The target is the anti-adapter protein IraP from Enterobacterales.

Target sequence: MKNLVAELLIRLAEKEAESKELVAQVEALEIVMTALLRKLDSEHLRQINESVTSAMNTASVSDAGTDHPEEVTLLENYIQRLLTHPRQ

Starting minibinder: SDEEIEKIIKAIEKLPPSPHRERVKEIVEELRREIPGIHPKVVLLTVISFGIINNDEGIITLGIILYLQ

Backbone model:
Amino acid sequence: MKNLVAELLIRLAEKEAESKELVAQVEALEIVMTALLRKLDSEHLRQINESVTSAMNTASVSDAGTDHPEEVTLLENYIQRLLTHPRQ
Amino acid sequence: SDEEIEKIIKAIEKLPPSPHRERVKEIVEELRREIPGIHPKVVLLTVISFGIINNDEGIITLGIILYLQ
Repeated sequence: MKNLVAELLIRLAEKEAESKELVAQVEALEIVMTALLRKLDSEHLRQINESVTSAMNTASVSDAGTDHPEEVTLLENYIQRLLTHPRQ
Repeated sequence: SDEEIEKIIKAIEKLPPSPHRERVKEIVEELRREIPGIHPKVVLLTVISFGIINNDEGIITLGIILYLQ
């Protein structure tokens, strides 16, 4: 009896567990970062936003950024969401 | 992989000497030790977050560039 289907189902379950672990780690980091950012006054947040904007511009024109423009967009949206609406 | 995390540490070591560089290097080494199999992108998101919290543009930039690779 071939158990190829069983092997594929096991591989899918392992990949799903890995994905869930990664999501949990990222969500935990986001929660902690949101709480910390909420404790900063507006001048500190303004300075951080300026530094992030400069860093994103530098990264987007780098070899890595020009090779992966869609990832630049996704990362920028995530960071801006964190800095503009720090929650959840 | 452990090799990918070692590349991150070596990239951090190329930054100009500073207390932030030393601290973020320590954090990456601790993550590698305490969470075996940690995804390199989670390590890099931590580096970016450290840079943001400390308003360290150099660390933010390095973290983003490495994340995009």

All structures and outcomes described here come from computational prediction rather than experiment.

## Variant 1

The binder changes L45->F + E57->D + Y67->Q are predicted to be strongly deleterious. In the starting design, L45 rests on target V26, E57 hydrogen-bonds to target S54, and Y67 meets target L75. The variant has no reliable pose, so the damage cannot be traced to one change. The starting design remains the current lead.

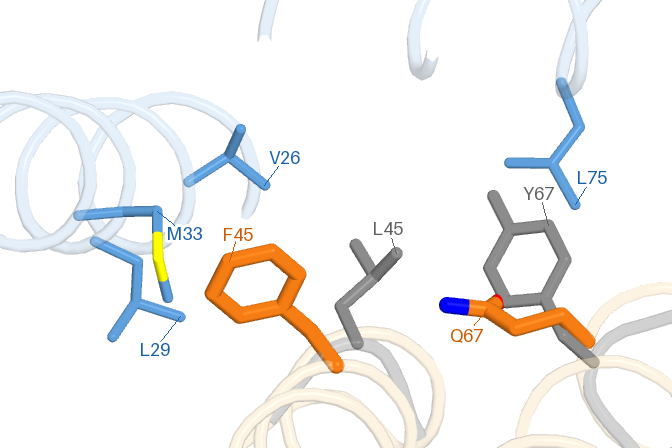
L45->F and Y67->Q, with old side chains in gray, new ones in orange, and target V26, L29, M33 and L75 in blue. Throughout, dashed lines are the polar contacts of just the one model drawn; only those that persist from model to model count as bonds in the text.

## Variant 2

Predicted binding is sharply reduced by L45->Y + E57->Q + L68->M. The original L68 lies against target A64, E71 and V72, but the new contacts are uncertain. As in variant 1, an aromatic ring may be too bulky beside target V26, although both variants also replace binder E57.

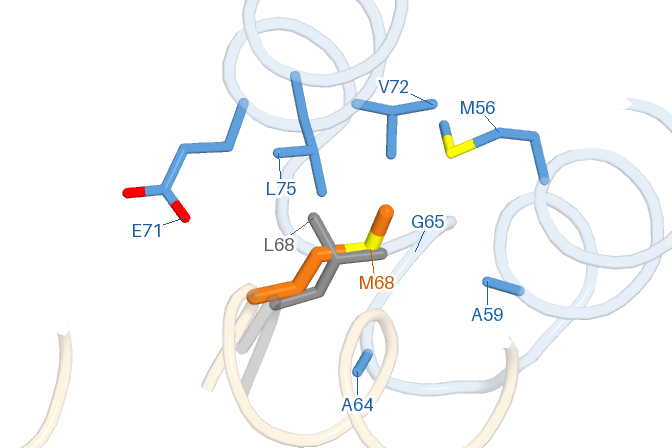
L68->M among target residues including A64, E71 and V72.

## Variant 3

I35->L + K41->L + I52->A is predicted to be neutral and is not kept. Binder L41 gains a hydrophobic contact with target L22, while the small A52 only grazes target V52, which the isoleucine contacted fully. Gain and loss may cancel. Position 35 has no persistent partner in either design.

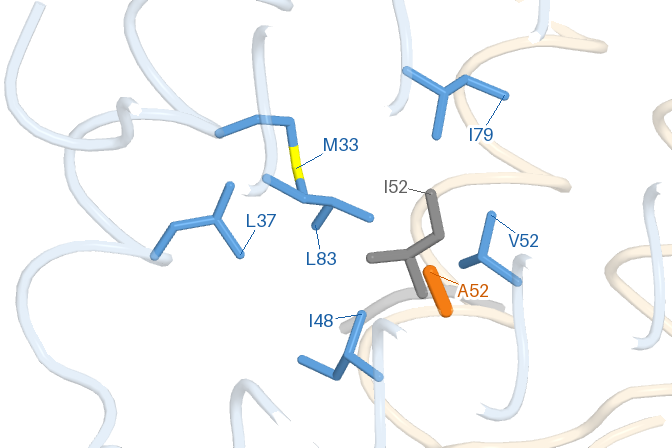
I52->A with target residues including I48 and V52.

## Variant 4

K41->R + L45->F + Q69->E is predicted to be very harmful, and no dependable complex emerges. Binder K41 and Q69 only skim the target in the current lead, so suspicion falls on replacing L45 against target V26. An aromatic there again accompanies a large loss, though it is not tested alone.

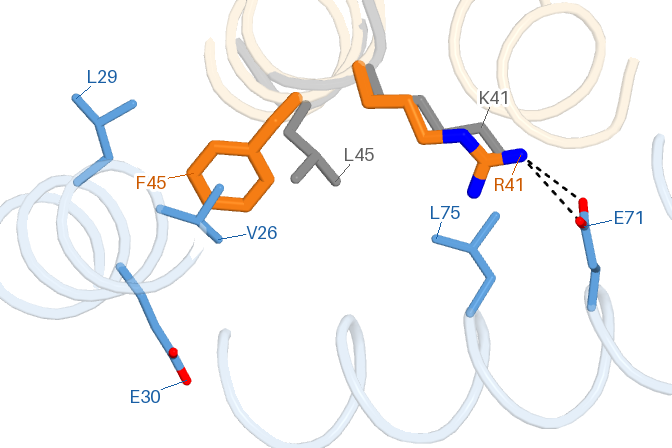
L45->F and K41->R with target V26, L29, E30, E71 and L75.

## Variant 5

With S49->V + N55->Y + I60->Q, predicted binding is greatly reduced. Beforehand, S49 touches target M33, N55 hydrogen-bonds to target S51, and I60 covers target A55. Losing the short polar link or the nonpolar cover could matter, but the pose is too uncertain to tell.

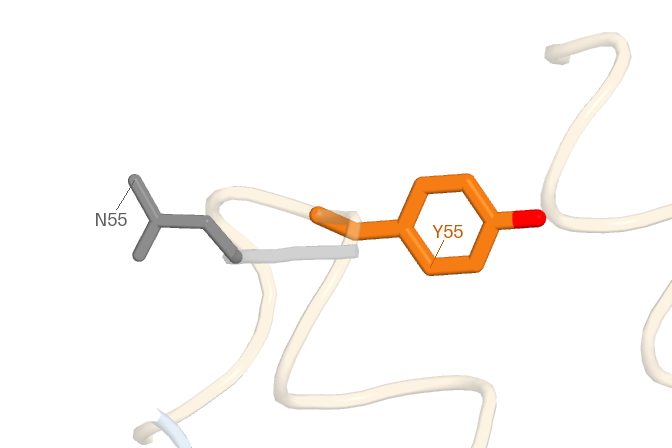
N55->Y, with the old binder superposed on the new pose and no target residue near enough to draw.

## Variant 6

I52->M alone is predicted to be harmless but brings no advantage. Isoleucine contacts target V52, whereas the longer, flexible methionine also reaches target I48, I79 and L83. Wider contact does not translate into better predicted binding, and the current lead stands.

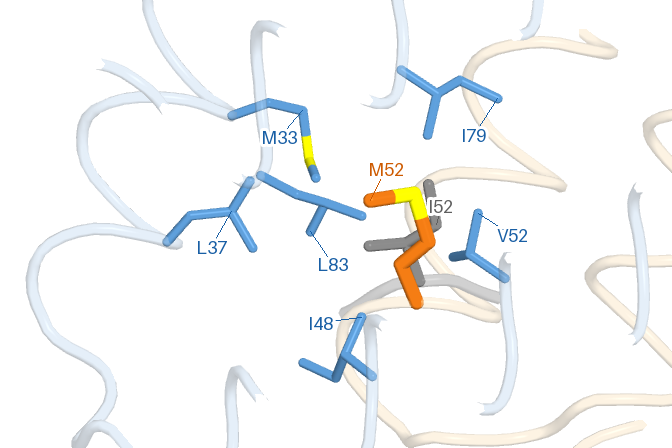
I52->M with target residues including I48, V52, I79 and L83.

## Variant 7

I35->S + I48->V + I60->N is predicted to be highly deleterious, leaving the binder's placement unresolved. In the current lead, binder I35 has no lasting contact and binder I48 just brushes target I79. A polar amide replacing I60 over target A55, as in variant 5, is a plausible cause.

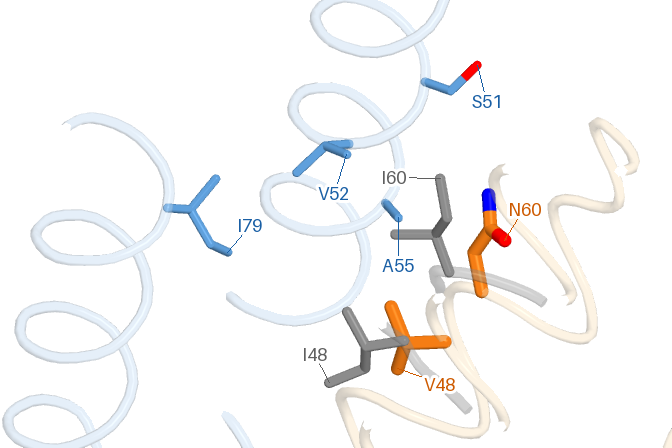
I60->N and I48->V beside target S51, V52, A55 and I79.

## Variant 8

Predicted binding is essentially unchanged by H20->D + V24->L + I53->V, which is not retained. Positions 20 and 24, in binder helix 2, make no stable target contact. V53 keeps the isoleucine's contact with target M33 but loses target L36, suggesting that the latter contact is dispensable here.

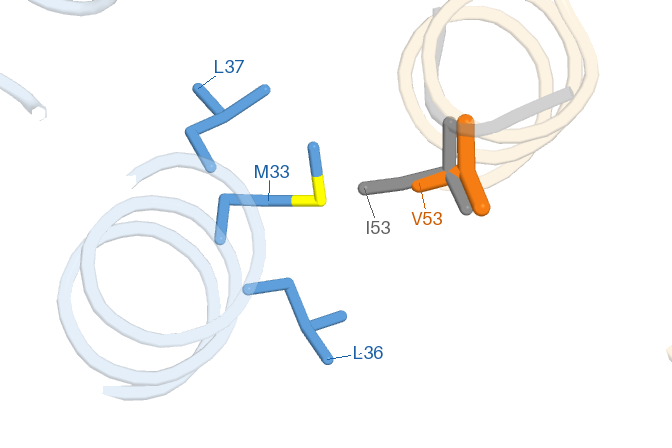
I53->V beside target M33, L36 and L37.

## Variant 9

I35->S + I38->S + S49->W is predicted to be beneficial and becomes the current lead. Where S49 touches only target M33, W49 spreads from helix 3 across target L29, M33, L37, Y78 and L82, hydrogen-bonding to that tyrosine. The loop serines add no contacts. The tryptophan looks influential, but this variant cannot separate the three changes.

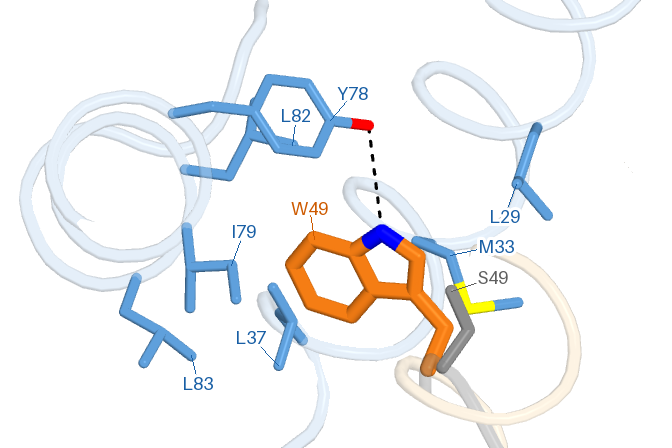
S49->W with target residues including L29, M33, L37, Y78 and L82.

## Variant 10

The reversion W49->S improves predicted binding further. Serine keeps only the contact with target M33, which binder I52 now also touches. The tryptophan's broad footprint is thus no advantage, and the preceding gain apparently comes from the loop changes. The current lead is now the starting design with I35->S + I38->S.

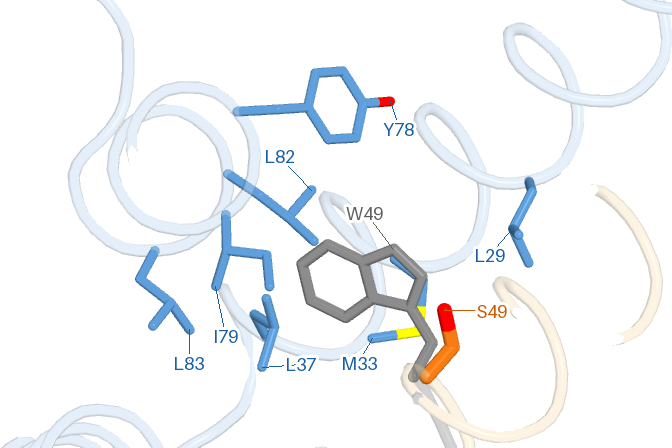
W49->S with target residues including M33, Y78 and L82.

## Variant 11

V42->T + E57->K + I65->K is predicted to be severely harmful. In the current lead, V42 sits against target L22 and Q25, E57 bonds to target S54, and I65 meets target A59 and S62. Making two nonpolar contact residues polar and reversing a charge could each contribute, but no trustworthy pose distinguishes them.

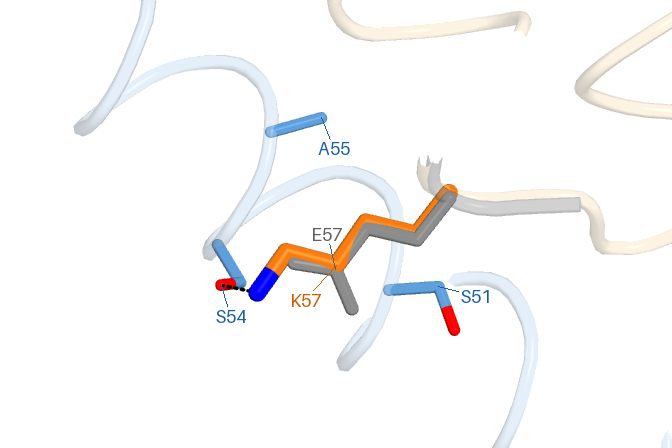
E57->K beside target S51, S54 and A55.

## Variant 12

Predicted binding falls steeply with I52->M + I53->E + I64->V, and the docking becomes unreliable. Glutamate introduces charge where I53 faces hydrophobic target M33 and L36. Valine shortens I64, which nestles among target A55, M56, A59 and L75. Either seems a likelier cause than the previously tolerated methionine.

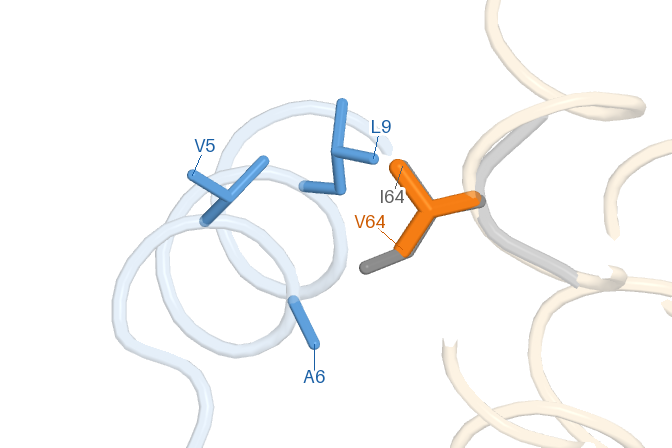
I64->V with target V5, A6 and L9, the old binder superposed on the new pose.

## Variant 13

The reversion S38->I is predicted to be deleterious, so serine stays. Both side chains only graze target Q25, and the contacts do not explain the difference. Serine may better suit the shape or solvent exposure of this binder loop.

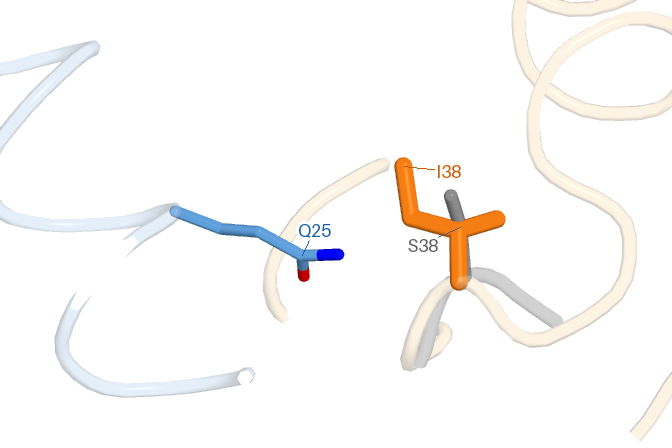
S38->I beside target Q25.

## Variant 14

I52->W + E57->N + T61->I greatly reduces predicted binding. The current lead places I52 against target M33 and V52, and T61 against target A55 and T58. Larger residues may crowd these sites, and asparagine may not preserve the bond from E57 to target S54. Without a credible pose, these remain conjectures.

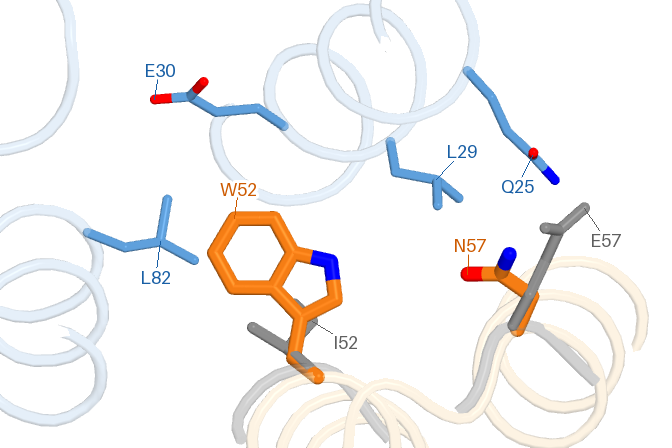
I52->W and E57->N with target Q25, L29, E30 and L82, the old binder overlaid on the new pose.

## Variant 15

I52->M, now alongside the loop serines, is again predicted to be neutral and is not adopted. Methionine keeps the isoleucine's contacts with target M33 and V52 and extends to target I79 and L83. This hydrophobic patch appears to accept either side chain.

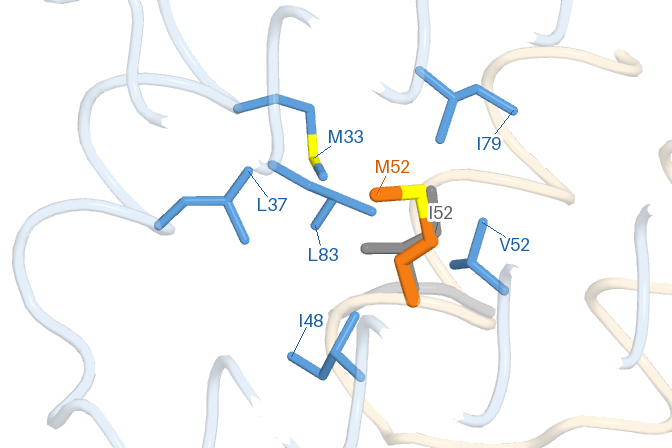
I52->M with target residues including M33, V52, I79 and L83.

## Variant 16

V42->Q + I64->Y + I65->L is predicted to be strongly deleterious. All three replace branched nonpolar contact residues, and the resulting arrangement is uncertain. Tyrosine may overfill the space around target A55, M56, A59 and L75, while glutamine may suit target L22 less well than valine does.

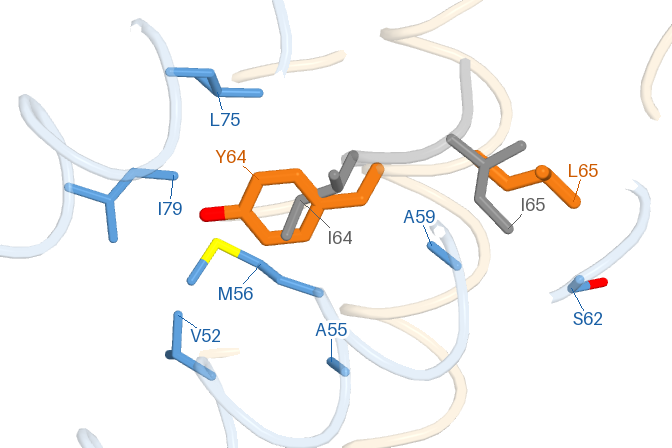
I64->Y and I65->L with target residues including A55, M56, A59, S62 and L75.

## Variant 17

D2->S + E34->R + I52->M is predicted to be helpful and becomes the current lead. M52 contacts target I48, V52, I79 and L83, giving up target M33. The backbones of binder G37 and H39 gain hydrogen bonds to target Q25. Positions 2 and 34 have no steady target partner before or after. Since methionine alone is neutral, one or both probably help indirectly, perhaps through overall charge or loop positioning, and possibly together with M52.

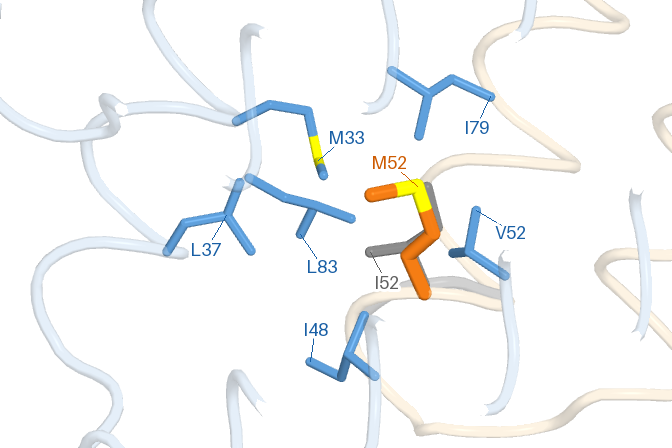
I52->M with target M33, L37, I48, V52, I79 and L83.

## What the predictions favor

Variant 17 is the best design, with predicted binding far better than at the start. It carries D2->S + E34->R + I35->S + I38->S + I52->M.

Final sequence: SSEEIEKIIKAIEKLPPSPHRERVKEIVEELRRRSPGSHPKVVLLTVISFGMINNDEGIITLGIILYLQ

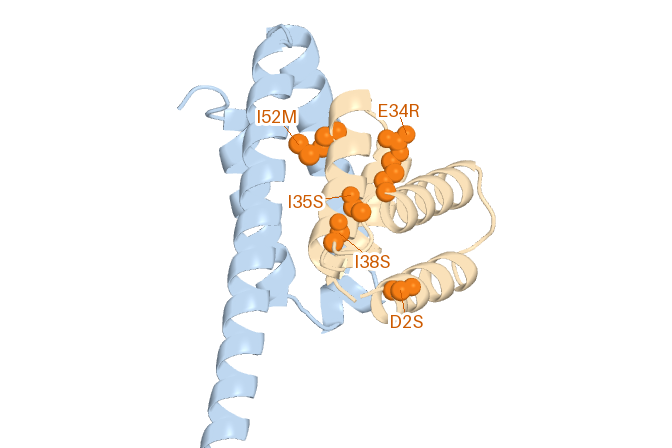
The final complex, with the target pale blue, the binder pale orange, and side chains that differ from the start as orange spheres.

The predictions favor a largely nonpolar face of moderately sized side chains against the IraP helices. On binder helix 3, V42 meets target Q25, a small S49 meets target M33, and isoleucine or valine at 53 lies against the same methionine. Methionine or isoleucine suits position 52, opposite target V52. On binder helix 4, I60, T61, I64, I65, Y67 and L68 cover the surface that includes target A55, A59, V72 and L75.

Polar contacts complement this face: binder N55 and E57 bond to target S51 and S54, and the backbone around binder position 38 bonds to target Q25. Serine is preferred over isoleucine at 38, despite making little contact.

The predictions disfavor tryptophan relative to serine at 49, showing that more contact need not be better. Aromatics at 45 or 64, polar replacements at 42, 53, 60 or 65, and loss of E57 also look best avoided, although each appears only in combination with other changes.